A binder for the bacterial ribosomal protein uL18 faces a mixed chemical problem. The site spans a helix rich in lysine and arginine, strands bearing exposed tyrosines, and loops that combine polar groups with greasy leucine and proline. Covering it means burying nonpolar surface while giving the polar groups partners to replace the water they lose.

The target sequence was: MPKVDRDKRRKIRHKRIRSNIRGTSNKPRVYVKKSNRHIYAQAIDDIHNETIAATSSLSPEIDEEVDNATIENAKKVGSLMASELLEEGYEKIVFDRGGYPYHGQVKALADQMREEGLDF

The starting design was this 67-residue minibinder: SEFERILREFEEALEQAESAREGYRAFQRAMKAIGRSKSRPPYEFMLQLEEALVEWYRRLRARLAQQ

Predicted structure:
Amino acid sequence: MPKVDRDKRRKIRHKRIRSNIRGTSNKPRVYVKKSNRHIYAQAIDDIHNETIAATSSLSPEIDEEVDNATIENAKKVGSLMASELLEEGYEKIVFDRGGYPYHGQVKALADQMREEGLDF
Amino acid sequence: SEFERILREFEEALEQAESAREGYRAFQRAMKAIGRSKSRPPYEFMLQLEEALVEWYRRLRARLAQQ
């Protein structure tokens, strides 16, 4: 089976999540995506189909990933997303785990956003 | 297609970028353009953008190390 098969299964799970989660202009949806080496977050206004903010572990402010540092990089992505959203005046979000289990990098990203002051 | 345009614009912006910050900002613009699209991107499109940025970072670092 090609590597694509796992990503297709994640997308099926994410489609189920999306049926229950929507972002608005006052409470954007923060959506998580992972690749083999990097983690991404986007804040989305689903009403206007607009991405308000986008962050990634590819940011030059984030060190190169190492085995144990993937949790740390996820925290930094969460911090950058929270900083951008708070600067724009957003206080509340809806967290979308992107079809991933809520642990590891995904949980670390979310926890850091809460620690920075986002309410969800 | 819309995604070929996004990739082309991203690559052109990378050609103009003189710092890691400028390259990353081009990448953020591409991510935001994907988010505004009404169409689903091709399966590997994010991987293409990621690989292009990583390779561009490598070239930038090599150039700066020679200065």

All structures and effects on binding described here were computed, not measured. Each step altered the baseline, meaning the best design up to that point.

The first step changed Arg36 to Phe in a binder loop and was predicted to strengthen binding. Arginine had offered a backbone hydrogen bond to target Asn49. Phenylalanine instead nestled against target Tyr31, Lys33, Tyr40 and Gln42, with its backbone bonding to Gln42. A neutral ring probably suited this aromatic, lysine-bearing patch better than a positive charge did. Phe36 joined the baseline.

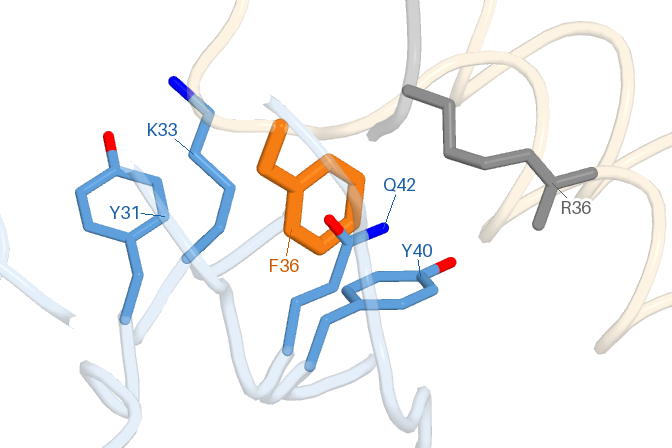
Arg36 to Phe, with the old side chain in gray, the new one in orange, and target Tyr31, Lys33, Tyr40 and Gln42 in blue. These views use one predicted model apiece and draw its polar contacts as dashes; the text goes by what most predictions agree on, which may be fewer bonds.

Pairing Glu50 to Phe with Arg59 to Glu, both in the binder's third helix, was predicted to weaken binding greatly. Glu50 had hydrogen-bonded to target Ser35 and Tyr40, which a phenyl ring cannot do, while Arg59 had no regular partner. The variant could not be placed reliably on the target, and this step alone could not apportion the blame.

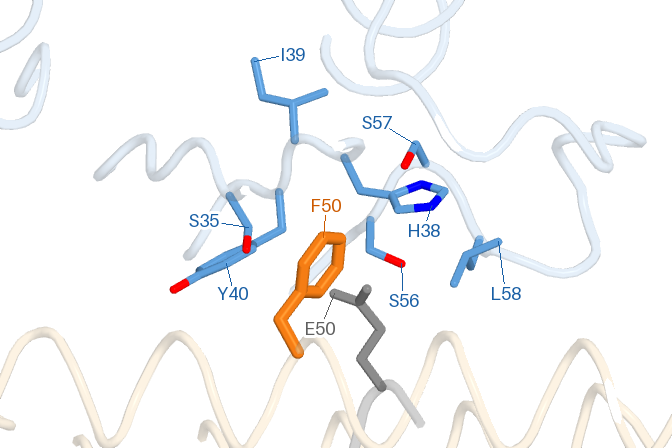
Glu50 to Phe, with target Ser35, His38, Tyr40 and Leu58.

Ser39 to Asp, in the binder loop, left predicted binding essentially unchanged. Neither side chain engaged the target consistently, and serine stayed.

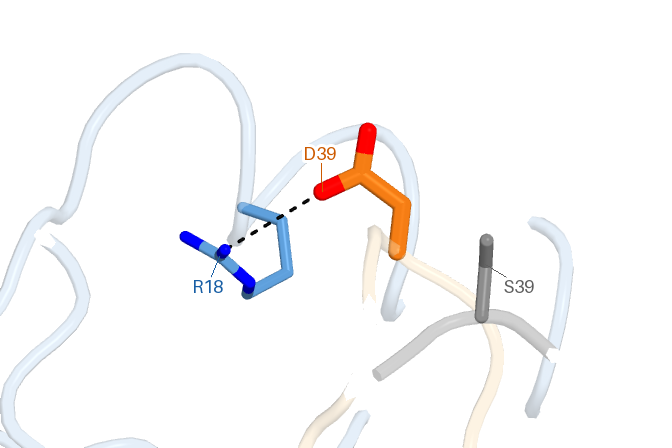
Ser39 to Asp, with target Arg18.

In the third helix, Tyr57 to Met was predicted to weaken binding. Tyrosine had hydrogen-bonded to the backbone of target Leu58. Methionine, which has no hydroxyl to donate such a bond, only grazed target Leu58 and Glu64.

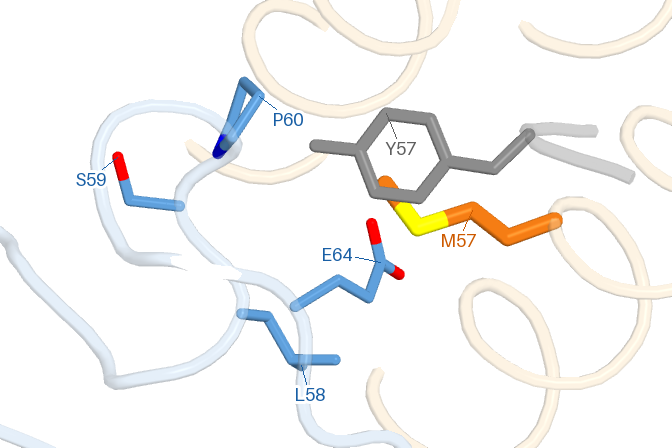
Tyr57 to Met, with target Leu58, Ser59, Pro60 and Glu64.

Tyr57 to Leu also weakened predicted binding. Leucine gave up the hydrogen bond and found no lasting contact, while binder Phe36 came away from target Tyr31 and Gln42. Hydrophobicity alone seemed insufficient here.

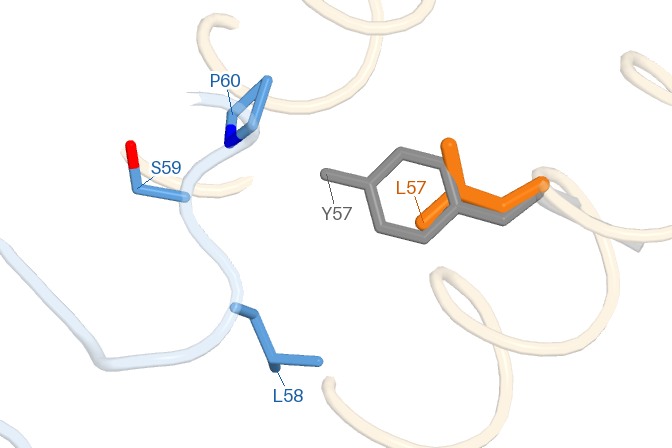
Tyr57 to Leu, with target Leu58, Ser59 and Pro60.

Changing Tyr24 to Phe in the second helix made no clear difference to predicted binding. The hydrogen bond to the backbone of target Ser56 vanished, but the ring still lay against Leu58, Ser59 and Pro60 and now met Thr55. New contacts elsewhere, including a salt bridge from binder Arg61 to target Glu64, may have offset the loss. The baseline kept tyrosine.

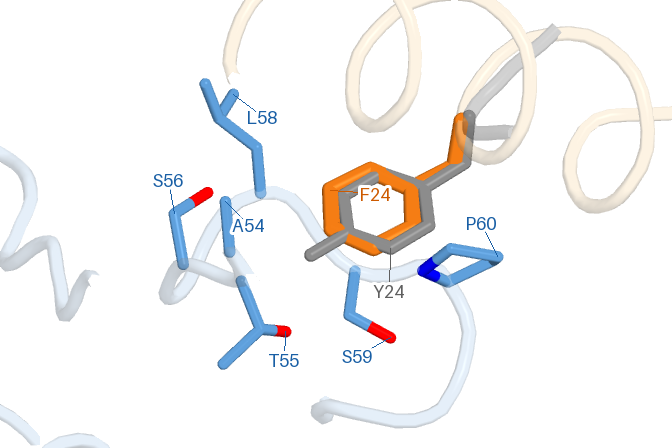
Tyr24 to Phe, with target Thr55, Ser56, Leu58, Ser59 and Pro60.

Phe36 to Ala was predicted to weaken binding. The small methyl group left the target patch of Tyr31, Lys33, Tyr40 and Gln42 and merely brushed Asn49 and Thr51. This suggested that the earlier gain depended on the ring itself, beyond the removal of arginine.

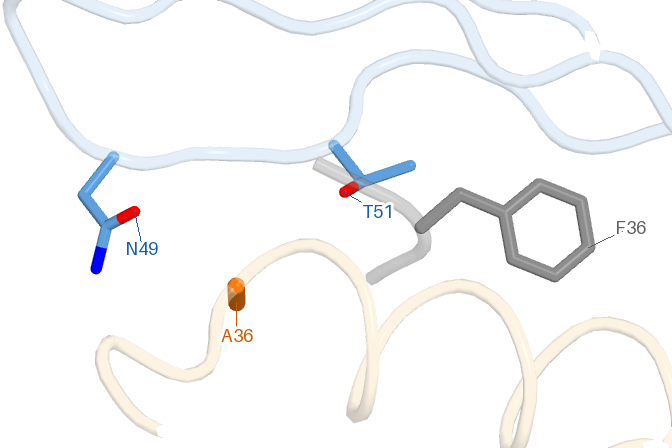
Phe36 to Ala, with target Asn49 and Thr51.

With Tyr57 to Val, predicted binding weakened sharply. No dependable arrangement of the complex emerged, so there were no new contacts to read. Valine cannot make tyrosine's bond to target Leu58, and its branching near the backbone is generally unfavorable in a helix, which may have added to the cost.

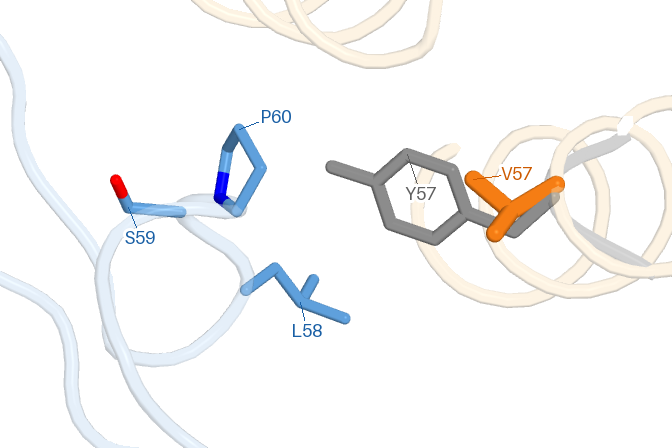
Tyr57 to Val, overlaid on the baseline complex with target Leu58, Ser59 and Pro60.

On its own, Glu50 to Phe was predicted to weaken binding. The ring rested on target Tyr40, but the hydrogen bonds to Ser35 and Tyr40 were gone and the binder sat differently. Nonpolar contact apparently could not replace those directional bonds. The loss was milder than when Arg59 to Glu came with it.

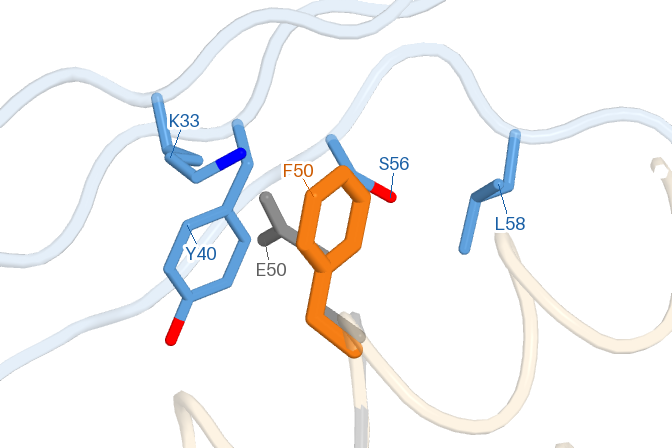
Glu50 to Phe, with target Lys33, Tyr40, Ser56 and Leu58.

Together, Tyr24 to Phe and Phe27 to Val were predicted to weaken binding severely, leaving the binder's placement uncertain. Phe27, in the second helix, had covered target Tyr40 and Leu58. Since Tyr24 to Phe alone had been neutral, losing the ring at position 27 was the likelier cause, although that substitution was not tested separately.

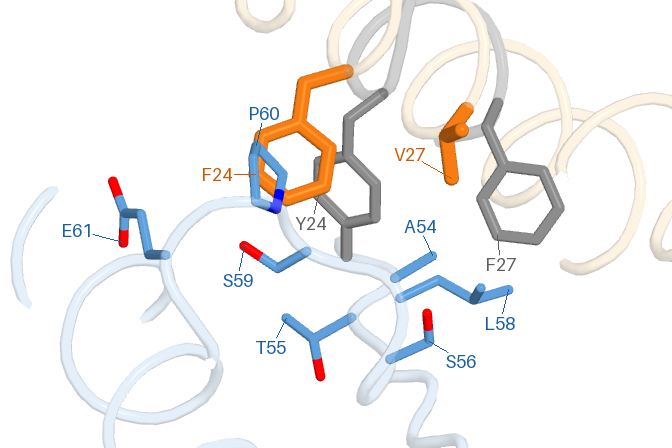
Tyr24 to Phe and Phe27 to Val, overlaid on the baseline complex with target Ser56, Leu58, Ser59 and Pro60.

Lys32 to His in the second helix, combined with Pro41 to Ala in the loop, was predicted to strengthen binding. Lysine had leaned on target Thr51 and Ala53, whereas histidine held no persistent contact. Ala41 gained a backbone hydrogen bond to target Lys11, where proline had lacked a stable partner. Removing proline's constraint may have let the loop settle against the target helix, but neither substitution was isolated. Both entered the baseline.

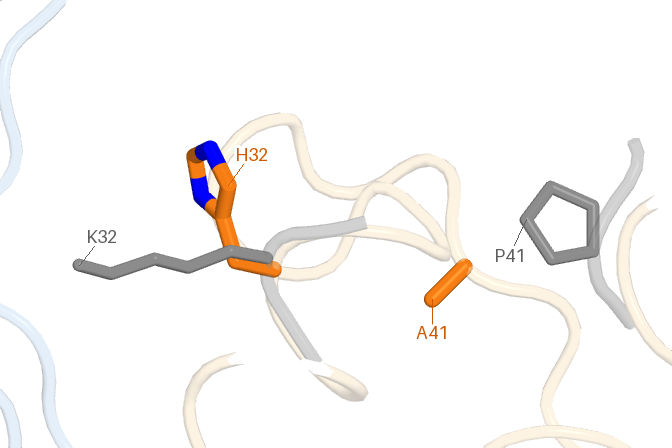
Lys32 to His and Pro41 to Ala, with no target residue near enough to be drawn.

Lys38 to Arg in the loop, together with Glu50 to Asp, was predicted to weaken binding greatly, and gave no trustworthy model of the complex. Lys38 had only skimmed target Asn49. Aspartate keeps glutamate's charge but is one carbon shorter, so it may have fallen short of target Ser35 and Tyr40. The arginine could also have contributed.

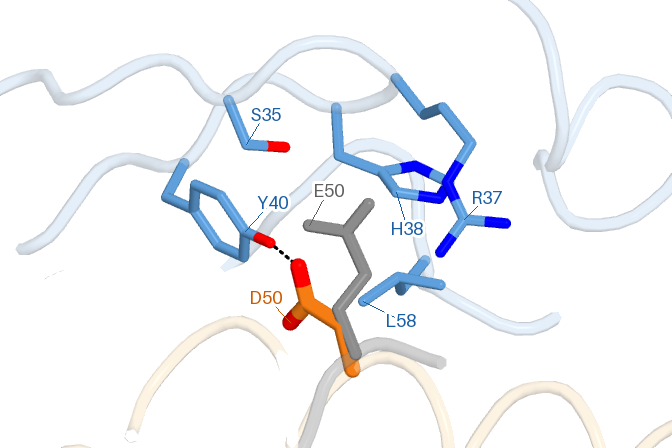
Glu50 to Asp, with target Ser35, Arg37, His38 and Tyr40.

Tyr43 to Leu, in the third helix, weakened predicted binding. Tyrosine had pressed against target Asp7 and hydrogen-bonded to Asn36. Leucine, shorter and without a hydroxyl, made only glancing contact with target Asp7 and Lys33.

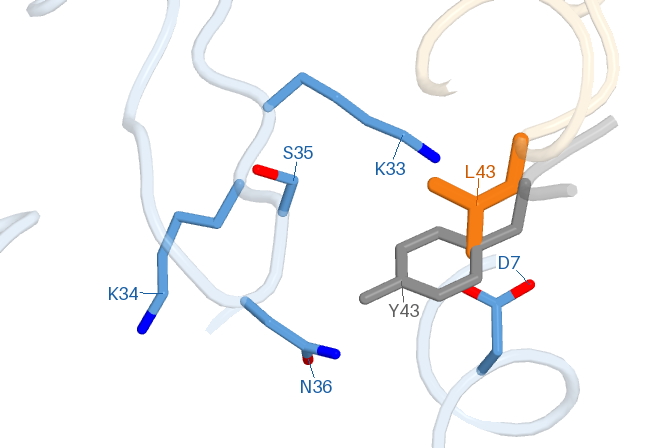
Tyr43 to Leu, with target Asp7, Lys33 and Asn36.

Ser39 to Asp, repeated on the current baseline, was predicted to strengthen binding greatly. Serine by now lay against target Tyr31. Aspartate formed a salt bridge with target Arg10, hydrogen-bonded to His14 and Tyr31, and contacted Lys11, a natural setting for a carboxylate. The same substitution had been neutral before His32 and Ala41 arrived, so that pair had probably brought the loop within reach of these partners. Asp39 was carried forward.

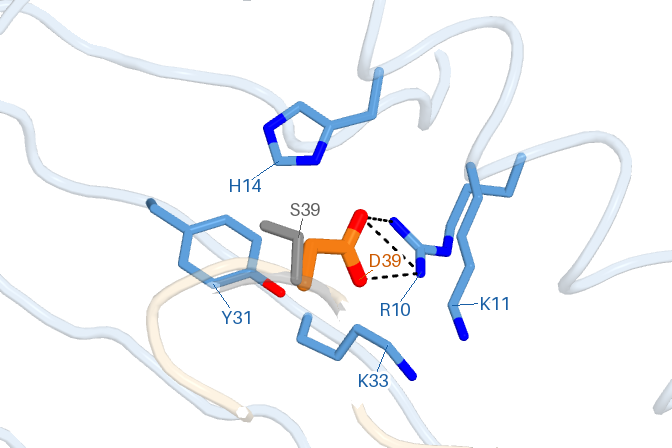
Ser39 to Asp, with target Arg10, Lys11, His14 and Tyr31.

Tyr43 to Phe was predicted to weaken binding by a wide margin. Tyrosine, modelled in this baseline against target Lys3 and Asp7, gave way to a ring lying on Lys33 and Ser35. Binder Asp39 lost its salt bridge to target Arg10 and its contact with Lys11, and binder Lys38 lost a hydrogen bond to target Asn49. The hydroxyl seemed to help position both the ring and the neighboring loop.

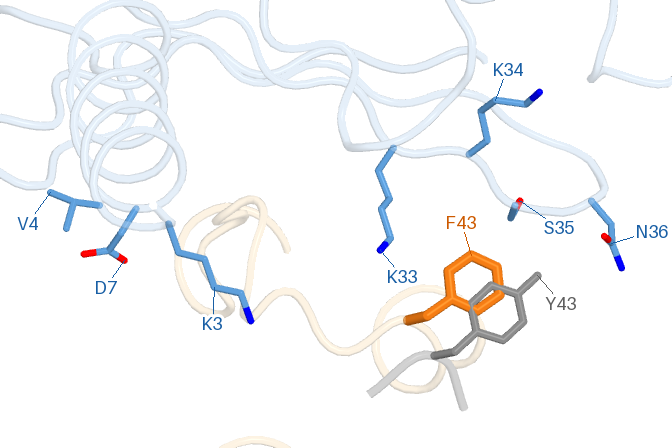
Tyr43 to Phe, with target Lys3, Asp7, Lys33 and Ser35.

Predicted binding also weakened steeply with Glu50 to His. The binder had no reliable position, so contacts could not show why. Histidine can form hydrogen bonds, but presumably lacked the shape and charge with which glutamate engaged target Ser35 and Tyr40.

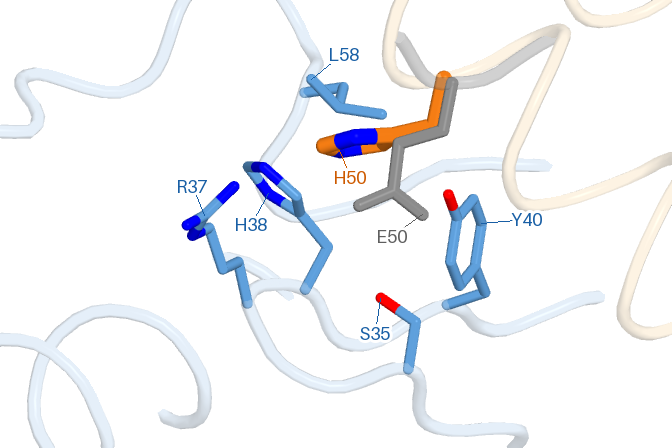
Glu50 to His, overlaid on the baseline complex with target Ser35, Arg37, His38 and Tyr40.

The best design overall carried Lys32 to His, Arg36 to Phe, Ser39 to Asp and Pro41 to Ala. It was predicted to bind far more strongly than the starting design, with a confidently modelled interface.

Its sequence was: SEFERILREFEEALEQAESAREGYRAFQRAMHAIGFSKDRAPYEFMLQLEEALVEWYRRLRARLAQQ

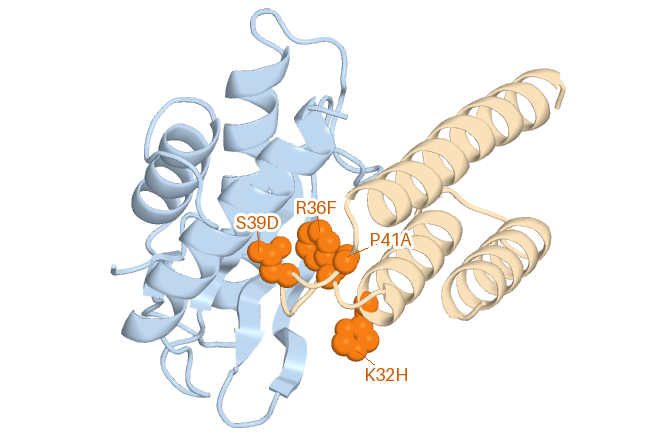
The final complex, with the target in pale blue, the binder in pale orange, and side chains that differ from the start as orange spheres.

For this target, the predictions favored a binder loop with an aromatic ring at position 36, against target Lys33, Tyr40 and Gln42, and a carboxylate at 39, facing target Arg10, His14 and Tyr31. That carboxylate paid off only once His32 and Ala41 were present. In the binder's third helix, they favored tyrosine at 43 beside the target helix, glutamate at 50 for target Ser35 and Tyr40, and tyrosine at 57 for the backbone of target Leu58. In the second helix, either tyrosine or phenylalanine served at 24, and phenylalanine at 27 appeared worth keeping, on less direct evidence.

The changes to avoid, by the same predictions, were trimming the ring at 36, trading Tyr43 or Tyr57 for purely nonpolar side chains, and replacing Glu50, even with another residue capable of hydrogen bonding.